# Editing a nanobody against a Marinilabiliaceae polyketide cyclase / dehydrase and lipid transport protein

Target sequence, possibly one domain of the protein: MTRFESEIKDVNQPASAIYQVLSNFDNFDHLLPEDKISNWQSFGDSCRFEVVGLGQFGLKIVNKDADKMVKYTADGSVPFNFFLWVQLKEIDSSTTKIKVTLDADLNPMLKMVASGPLKKFVGLLAEAIASHTY

Starting nanobody: EVQLVESGGGQVETGGSLRLSCQASGSLSSFFIRAWFRQRPGKEREFVATIFGGGSLITYGSSVKGRFTISRDNAKSTVYLQMNSLKPEDTAVYYCYALDLDGDSWGQGTQVTVSS

Co-folded model of the target and the binder:
């Protein structure tokens, strides 16, 4: 597995507020940019959506640790296997630090091609979580 | 089955410019990843540039950053590599690469020769 990590981000929310959004796709209130994601469908622990220019994707939750972590993987066909998770560390009642991590099963050639885009994606997701309106 | 066809290679003087094109045929007009690789004489194939799906995520190899630009034209199912400020070290066979759900595909390559 090849690992990509975001910068640690400060979120002006308690960990429970962030966890409630991340742990149930019904609560994914436009977390990802609307100009890149369409046809959002949530089924609680799984979702489907369209990435503009790429096609239909899905995620499912594979691990929850209340107020500390949520872990996702692909729901449906994908070009490579992956796990994506968000770690939360509440600093005080109004501030939480988060880090987004992606483990992707990349062969050497795919690692050369996809590493740049995947590193940027992980950073963008962390920024989206930090800037989301809770 | 997907075919990738490169064009635009040739010979150019140091400091010159070339534009490579890679057209996809068949059912793969939209890919998760489109990329350029190159193989310099006596070297292993190396990464040059990647454009992800919708064009919002682009990455370059360190040796070409600032000089090369990858772009796409969805209407033509084509990806381009604009190569500026060319150096003799850029002499290589350039390969187009694409990845979708069915796997990866490679073009046959196009020769770029940069004379000193």

The target site includes a helical stretch from Met109 to Leu124, strand and loop residues from Val51 to Phe57, a loop from Ser77 to Phe80, and Lys36. Numbering runs sequentially along each chain, without an antibody scheme.

All structures and outcomes here are a model's predictions, not laboratory measurements. Each mutant is built on and compared with the best design so far, the incumbent. The first incumbent is the starting nanobody, which has no reliably predicted binding position.

## Thr59Ser and Tyr97Arg

What comes of trimming a CDR2 threonine and making a CDR3 aromatic positively charged? Predicted affinity is lower, so the starting design stays. Neither version docks convincingly, which leaves no contacts to explain the drop.

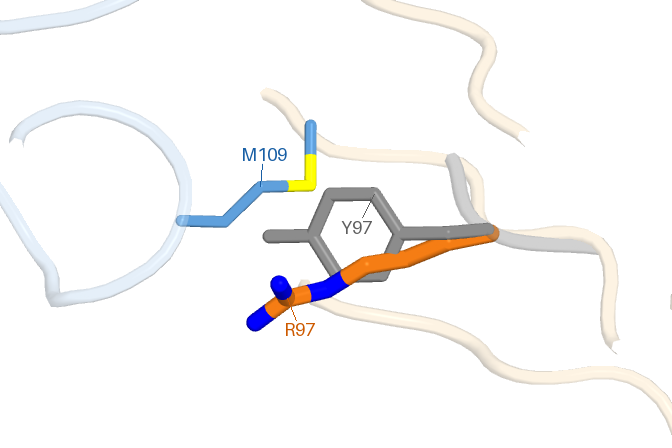
Tyr97Arg near target Met109, with the old binder laid onto the new pose, the old side chain gray, the new one orange and target residues blue. Here and below, any dashes link polar atoms that lie close in one sampled model; the description keeps to bonds found in a majority of the models.

## Thr50Ile

How does isoleucine compare with threonine in CDR2? The edit is expected to reduce affinity and is dropped. It removes a hydroxyl and adds nonpolar bulk, but with both poses uncertain, the cause cannot be traced.

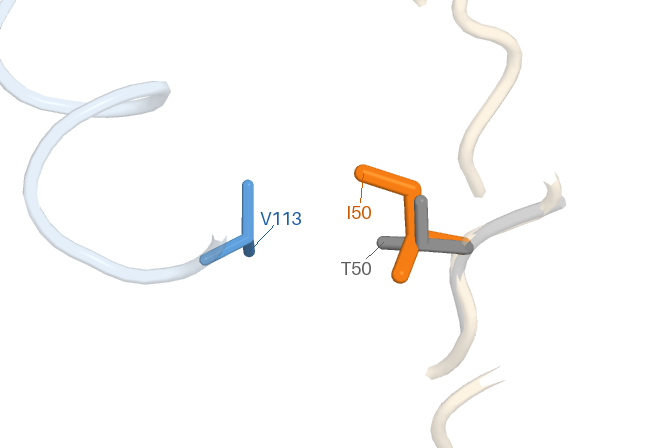
Thr50Ile near target Val113, with the old binder laid onto the new pose.

## Phe32Asn and Leu57Glu

What if hydrophobic residues in CDR1 and CDR2 turn polar? Predicted affinity falls, and the incumbent stands. Losing nonpolar surface may matter, although neither design settles into a pose that could show it.

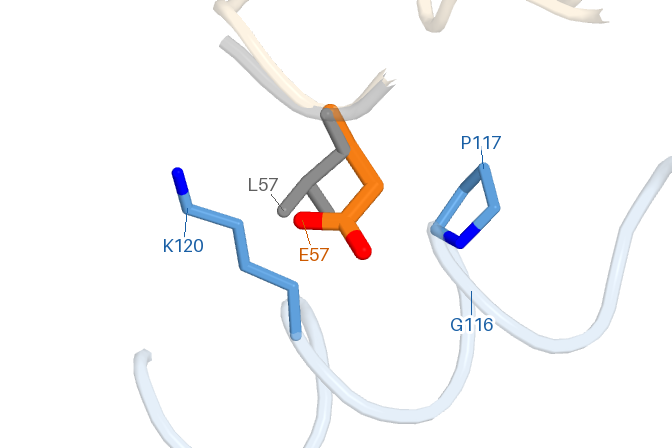
Leu57Glu near target Gly116, Pro117 and Lys120, with the old binder laid onto the new pose.

## Gly53Phe

What does an aromatic ring do in place of a CDR2 glycine? Predicted affinity is about the same, and the edit is not kept. The nanobody's Phe53 rests against target Leu54, where the glycine had no dependable placement, but this contact brings no evident benefit.

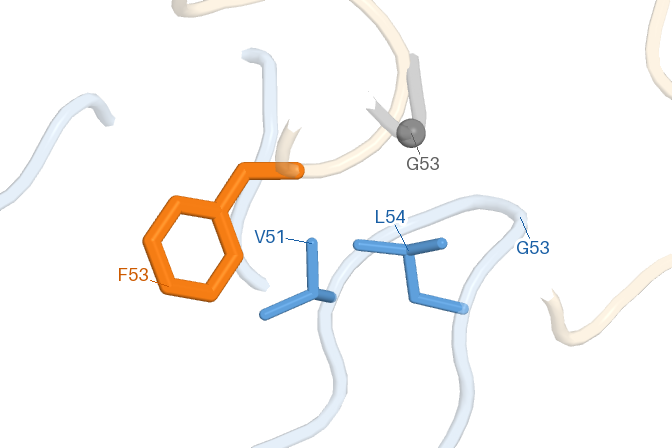
Gly53Phe with target Val51, Gly53 and Leu54.

## Phe32Ser, Ser56Asp and Asp100Ser

What follows from removing a CDR1 ring and shifting a negative charge from CDR3 to CDR2? Little change in affinity is expected, so the starting design remains. The pose is still unresolved, and the tie says little about these positions.

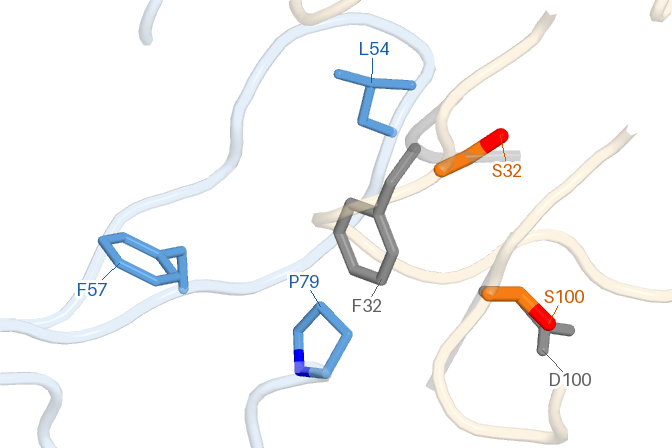
Phe32Ser and Asp100Ser with target Leu54, Phe57 and Pro79.

## Phe31Pro, Phe52Met and Gly54Ile

How does the nanobody fare with proline in CDR1 and two aliphatic side chains in CDR2? Predicted affinity is higher, and this mutant becomes the incumbent.

Contacts emerge where none could be assigned before. The nanobody's Met52 lies against target Pro117 and Leu118, while its Ile54 meets target Lys36, Val51, Val52 and Leu54. Its Pro31 only grazes target Leu54. Flexible methionine and branched isoleucine plausibly suit these largely nonpolar patches, and proline may stiffen CDR1, but the three share the credit.

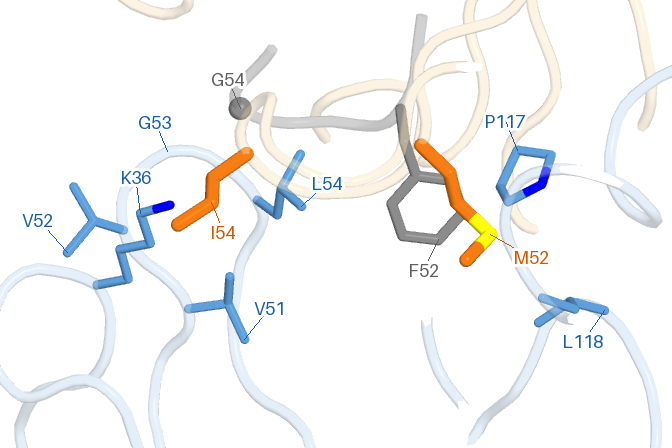
Gly54Ile and Phe52Met with target Lys36, Val51, Val52, Leu54, Pro117 and Leu118.

## Ser30Lys, Phe32Arg and Leu57Phe

What happens with two positive charges in CDR1 and a ring in CDR2? Predicted affinity is far lower, and all three edits are discarded.

In the incumbent, Ser30 hydrogen-bonds to the backbone of target Gly53 and touches target Leu54. The nanobody's Phe32 sits on target Leu54, Phe57 and Pro79, and its Leu57 on target Pro117, Lys120 and Phe121. The mutant has no reliable pose. Charges may be costly against this nonpolar surface, or the ring may fit poorly.

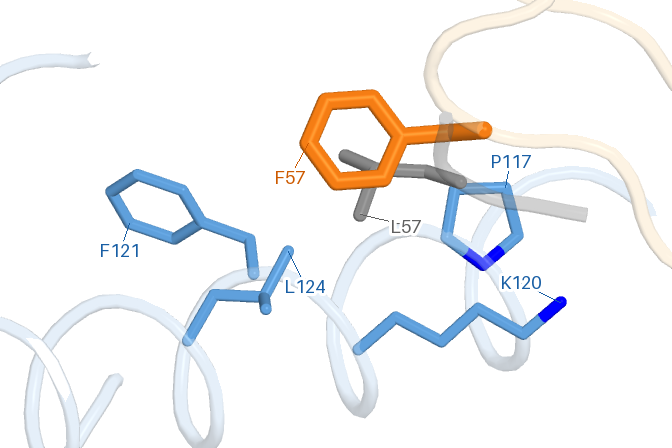
Leu57Phe with target Pro117, Lys120, Phe121 and Leu124.

## Leu101Arg

How does arginine compare with leucine in CDR3? This edit is expected to enhance affinity and joins the incumbent.

The nanobody's Leu101 lay against target Ser77, Val78 and Pro79. Arginine keeps the first two contacts and adds a hydrogen bond to the backbone of target Gln56. Its long stem can pack while its tip donates hydrogen bonds, which probably explains the gain. CDR1 adjusts too: Ser29 gains contact with target Leu54, and the nanobody's Ser30 now bonds to target Gly53 backbone to backbone.

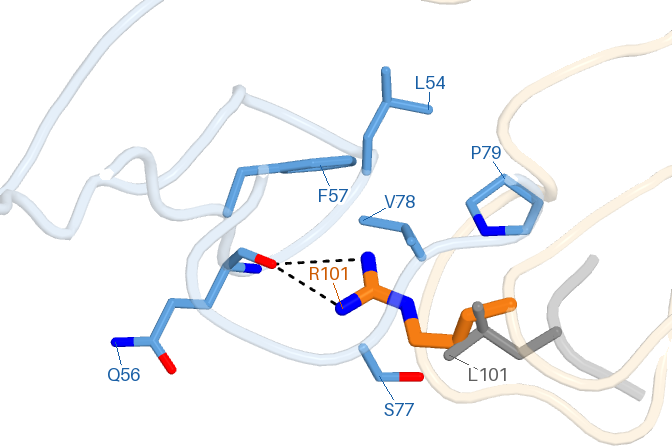
Leu101Arg with target Gln56, Ser77, Val78 and Pro79.

## Ser29Pro, Gly53Ala and Ile58Thr

What is the effect of a CDR1 proline alongside two modest CDR2 edits? The modelled affinity declines, so the incumbent holds.

The nanobody's Ser29 packed against target Leu54 and hydrogen-bonded to its backbone. Proline has no donor and only brushes that residue, a possible source of the loss. The new Ala53 leans on target Leu54 more than glycine did, and Thr58 preserves the nanobody's backbone bond to target Lys120. Elsewhere, its Ile33 gains target Ala114 while its Arg101 loses target Val78.

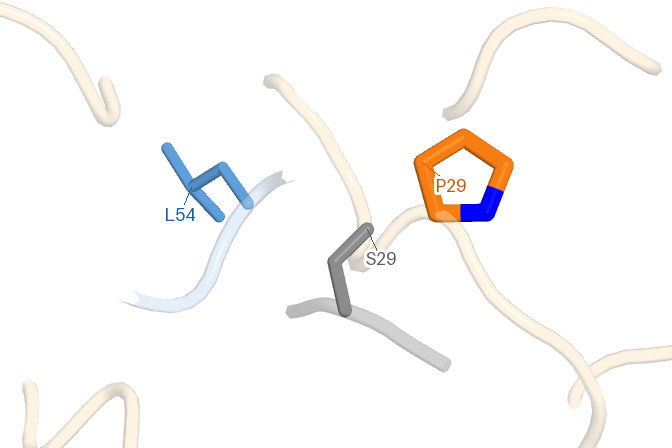
Ser29Pro beside target Leu54, with the old binder laid onto the new pose.

## Leu57Gly, Thr59Ile and Arg101Asn

What do two CDR2 edits and a shorter CDR3 side chain do together? They are expected to reduce affinity sharply and are left behind.

The pose becomes uncertain. Glycine cannot replace the nanobody's Leu57 against target Pro117, Lys120 and Phe121, and asparagine may be too short to reach target Gln56 as arginine does. Isoleucine also alters the residue resting on target Gly116. Any of these could contribute.

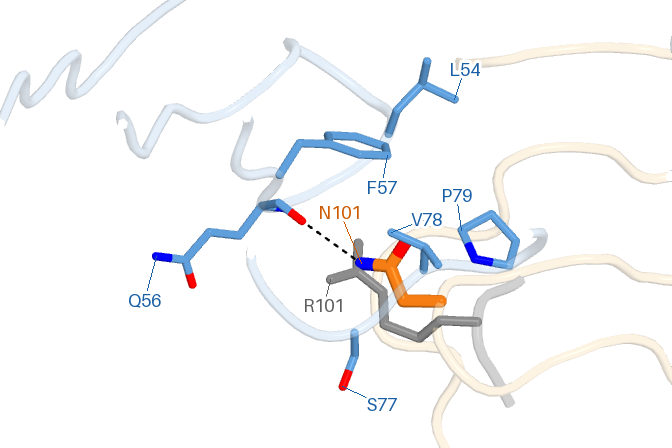
Arg101Asn with target Gln56, Ser77, Val78 and Pro79.

## Ser30Trp, Ile58Phe and Thr59Tyr

How do three aromatics across CDR1 and CDR2 perform? Predicted affinity drops steeply, and the incumbent is unchanged.

The nanobody's Trp30 reaches target Phe57 and Pro79, and its Tyr59 adds target Pro117 to the existing contact with target Gly116. However, position 30 loses its backbone bond to target Gly53, and position 58 loses its bond to target Lys120 without finding another stable contact. The nanobody's Ser29, Tyr97 and Arg101 also lose packing. The rings may displace the loops from a better fit.

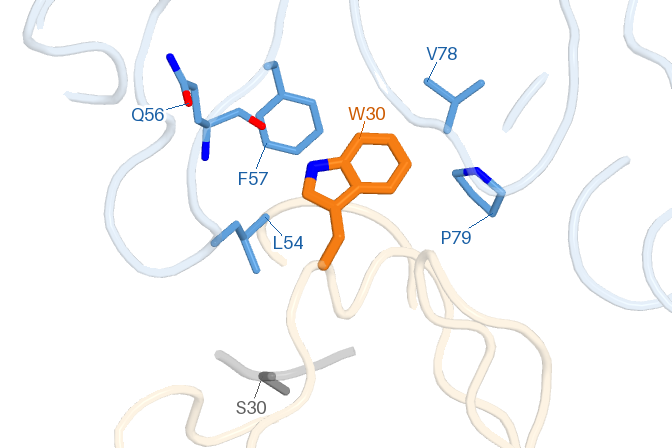
Ser30Trp with target Leu54, Phe57 and Pro79, with the old binder laid onto the new pose.

## Ser29Phe and Ala35Phe

What if two small CDR1 residues become phenylalanine? A large loss of affinity is predicted, and neither edit survives.

The mutant no longer docks reliably. The incumbent's Ser29 bonds to the backbone of target Leu54, and its Ala35 nestles against target Val113. A ring removes the hydroxyl at the first position and may crowd the second.

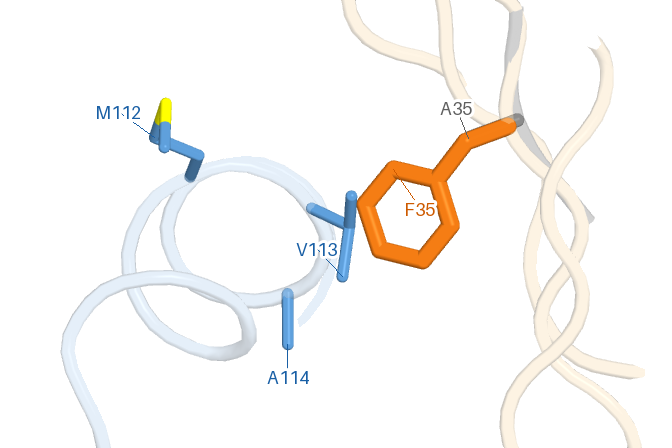
Ala35Phe near target Met112, Val113 and Ala114, with the mutant laid onto the earlier design's pose.

## Ser30Leu, Ile54Leu and Ile58Val

What comes of leucine in CDR1 and two conservative CDR2 swaps? Predicted affinity is essentially unchanged, so the incumbent stays.

The nanobody's Leu30 trades serine's backbone bond for packing on target Gly53 and Leu54. Its Ile54, by now only skimming target Val51 and Leu54, gives way to a leucine that engages both, plus target Lys36. Valine keeps the backbone bond to target Lys120, while framework Asn74 loses target Gly53. Gains and losses may cancel.

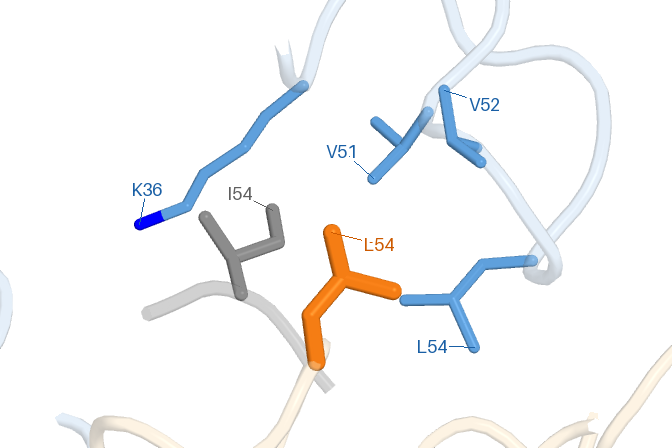
Ile54Leu with target Lys36, Val51 and Leu54, with the old binder laid onto the new pose.

## Ala35Asp, Gly53Asn and Leu99Met

How does the design respond to one edit in each CDR? Predicted affinity is much lower, and the mutant is set aside.

No dependable pose remains. Aspartate puts a charge where the nanobody's Ala35 meets nonpolar target Val113, a plausible penalty. But asparagine also replaces a glycine lightly touching target Leu54, and methionine replaces a leucine lying on target Pro79 and Leu110, so the cause is not isolated.

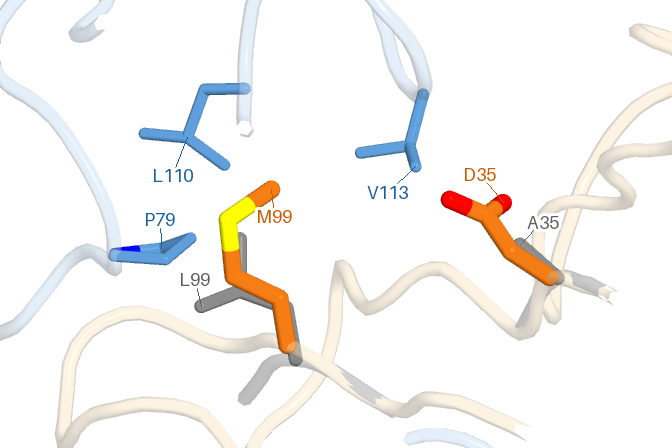
Leu99Met and Ala35Asp near target Pro79, Leu110 and Val113, with the mutant laid onto the earlier design's pose.

## Phe32Leu and Leu99Val

What happens when hydrophobic residues in CDR1 and CDR3 shrink? The pair is expected to enhance affinity greatly, making this mutant the incumbent.

The nanobody's Phe32 touched target Leu54 and Phe57, whereas Leu32 touches target Phe57 and Pro79. At position 99, valine keeps target Leu110 and gives up target Pro79, which thus passes from CDR3 to CDR1. Smaller side chains may let the loops seat together more comfortably, though the contacts alone do not explain so large a gain, and neither edit is tested alone.

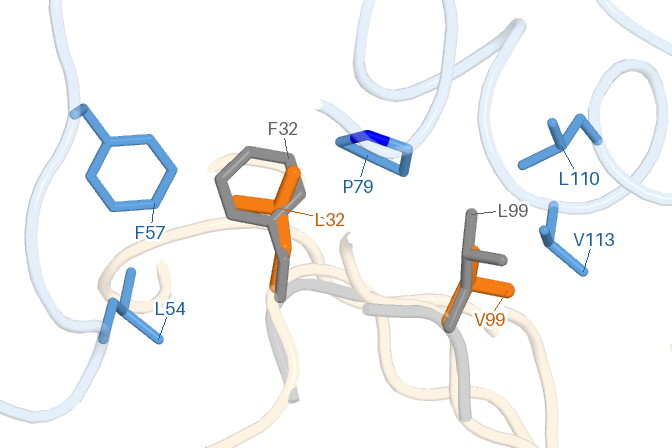
Phe32Leu and Leu99Val with target Leu54, Phe57, Pro79 and Leu110.

## Gly55Leu

What does leucine do in place of this CDR2 glycine? Predicted affinity is lower, and the glycine stays.

Glycine had no consistent target contact, while leucine reaches target Pro33 and Phe121. The nanobody's Met52 also gains target Phe80 and Ala114, and its Ile54 gains target Val51 but loses target Lys36. Meanwhile its Ser29 loses the bond to target Leu54, and its Arg101 leaves target Val78. The extra packing seems to come at the cost of shifting the other loops.

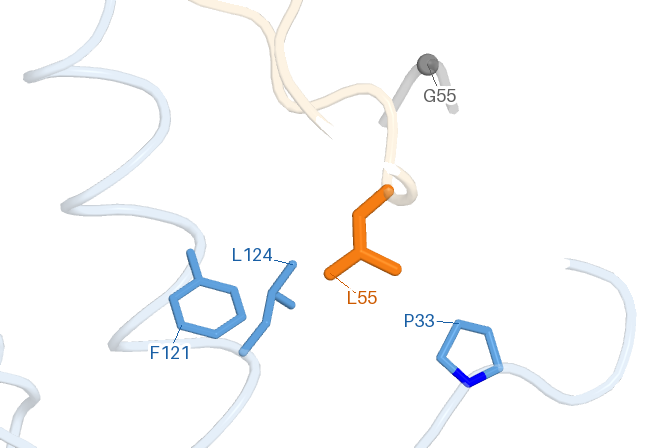
Gly55Leu with target Pro33, Phe121 and Leu124, with the old binder laid onto the new pose.

## What this target wants from a binder

The best design carries Phe31Pro, Phe32Leu, Phe52Met, Gly54Ile, Leu99Val and Leu101Arg. Its modelled interface is confident, and its predicted affinity is far higher than the starting nanobody's.

Final sequence: EVQLVESGGGQVETGGSLRLSCQASGSLSSPLIRAWFRQRPGKEREFVATIMGIGSLITYGSSVKGRFTISRDNAKSTVYLQMNSLKPEDTAVYYCYAVDRDGDSWGQGTQVTVSS

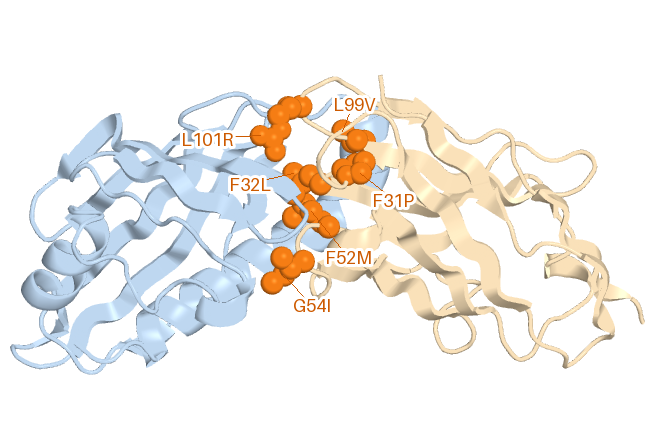
The whole final complex, with the target pale blue, the binder pale orange and side chains that differ from the start shown as orange spheres.

The predictions favor broad nonpolar coverage of the target's helical stretch. The nanobody's Ile33, Ala35, Phe37, Phe47, Tyr97 and Trp106 together cover target Met109, Met112 and Val113. Its Met52 and Leu57 cover target Pro117, Leu118, Lys120 and Phe121. Moderate aliphatic side chains suit nanobody positions 32 and 99, with leucine on target Phe57 and Pro79 and valine on target Leu110. Isoleucine, or perhaps leucine, serves at nanobody position 54, beside target Lys36.

The favored polar contacts mostly involve backbone. The nanobody's Ser29 bonds to the main chain of target Leu54, its Ser30 to that of target Gly53, and its Thr50 to that of target Val113. Position 58 uses its own backbone to bind target Lys120. Position 101 benefits from arginine, long enough to pack on target Ser77 and Val78 while reaching the backbone of target Leu54 and Gln56.

On the nanobody, the predictions argue against leucine at 55 and isoleucine at 50. Evidence from combined edits also cautions against charge at 32 or 35, rings at 29, 30, 35 or 58, and replacing Leu57. Above all, they disfavor added bulk that wins new contacts while giving up existing hydrogen bonds.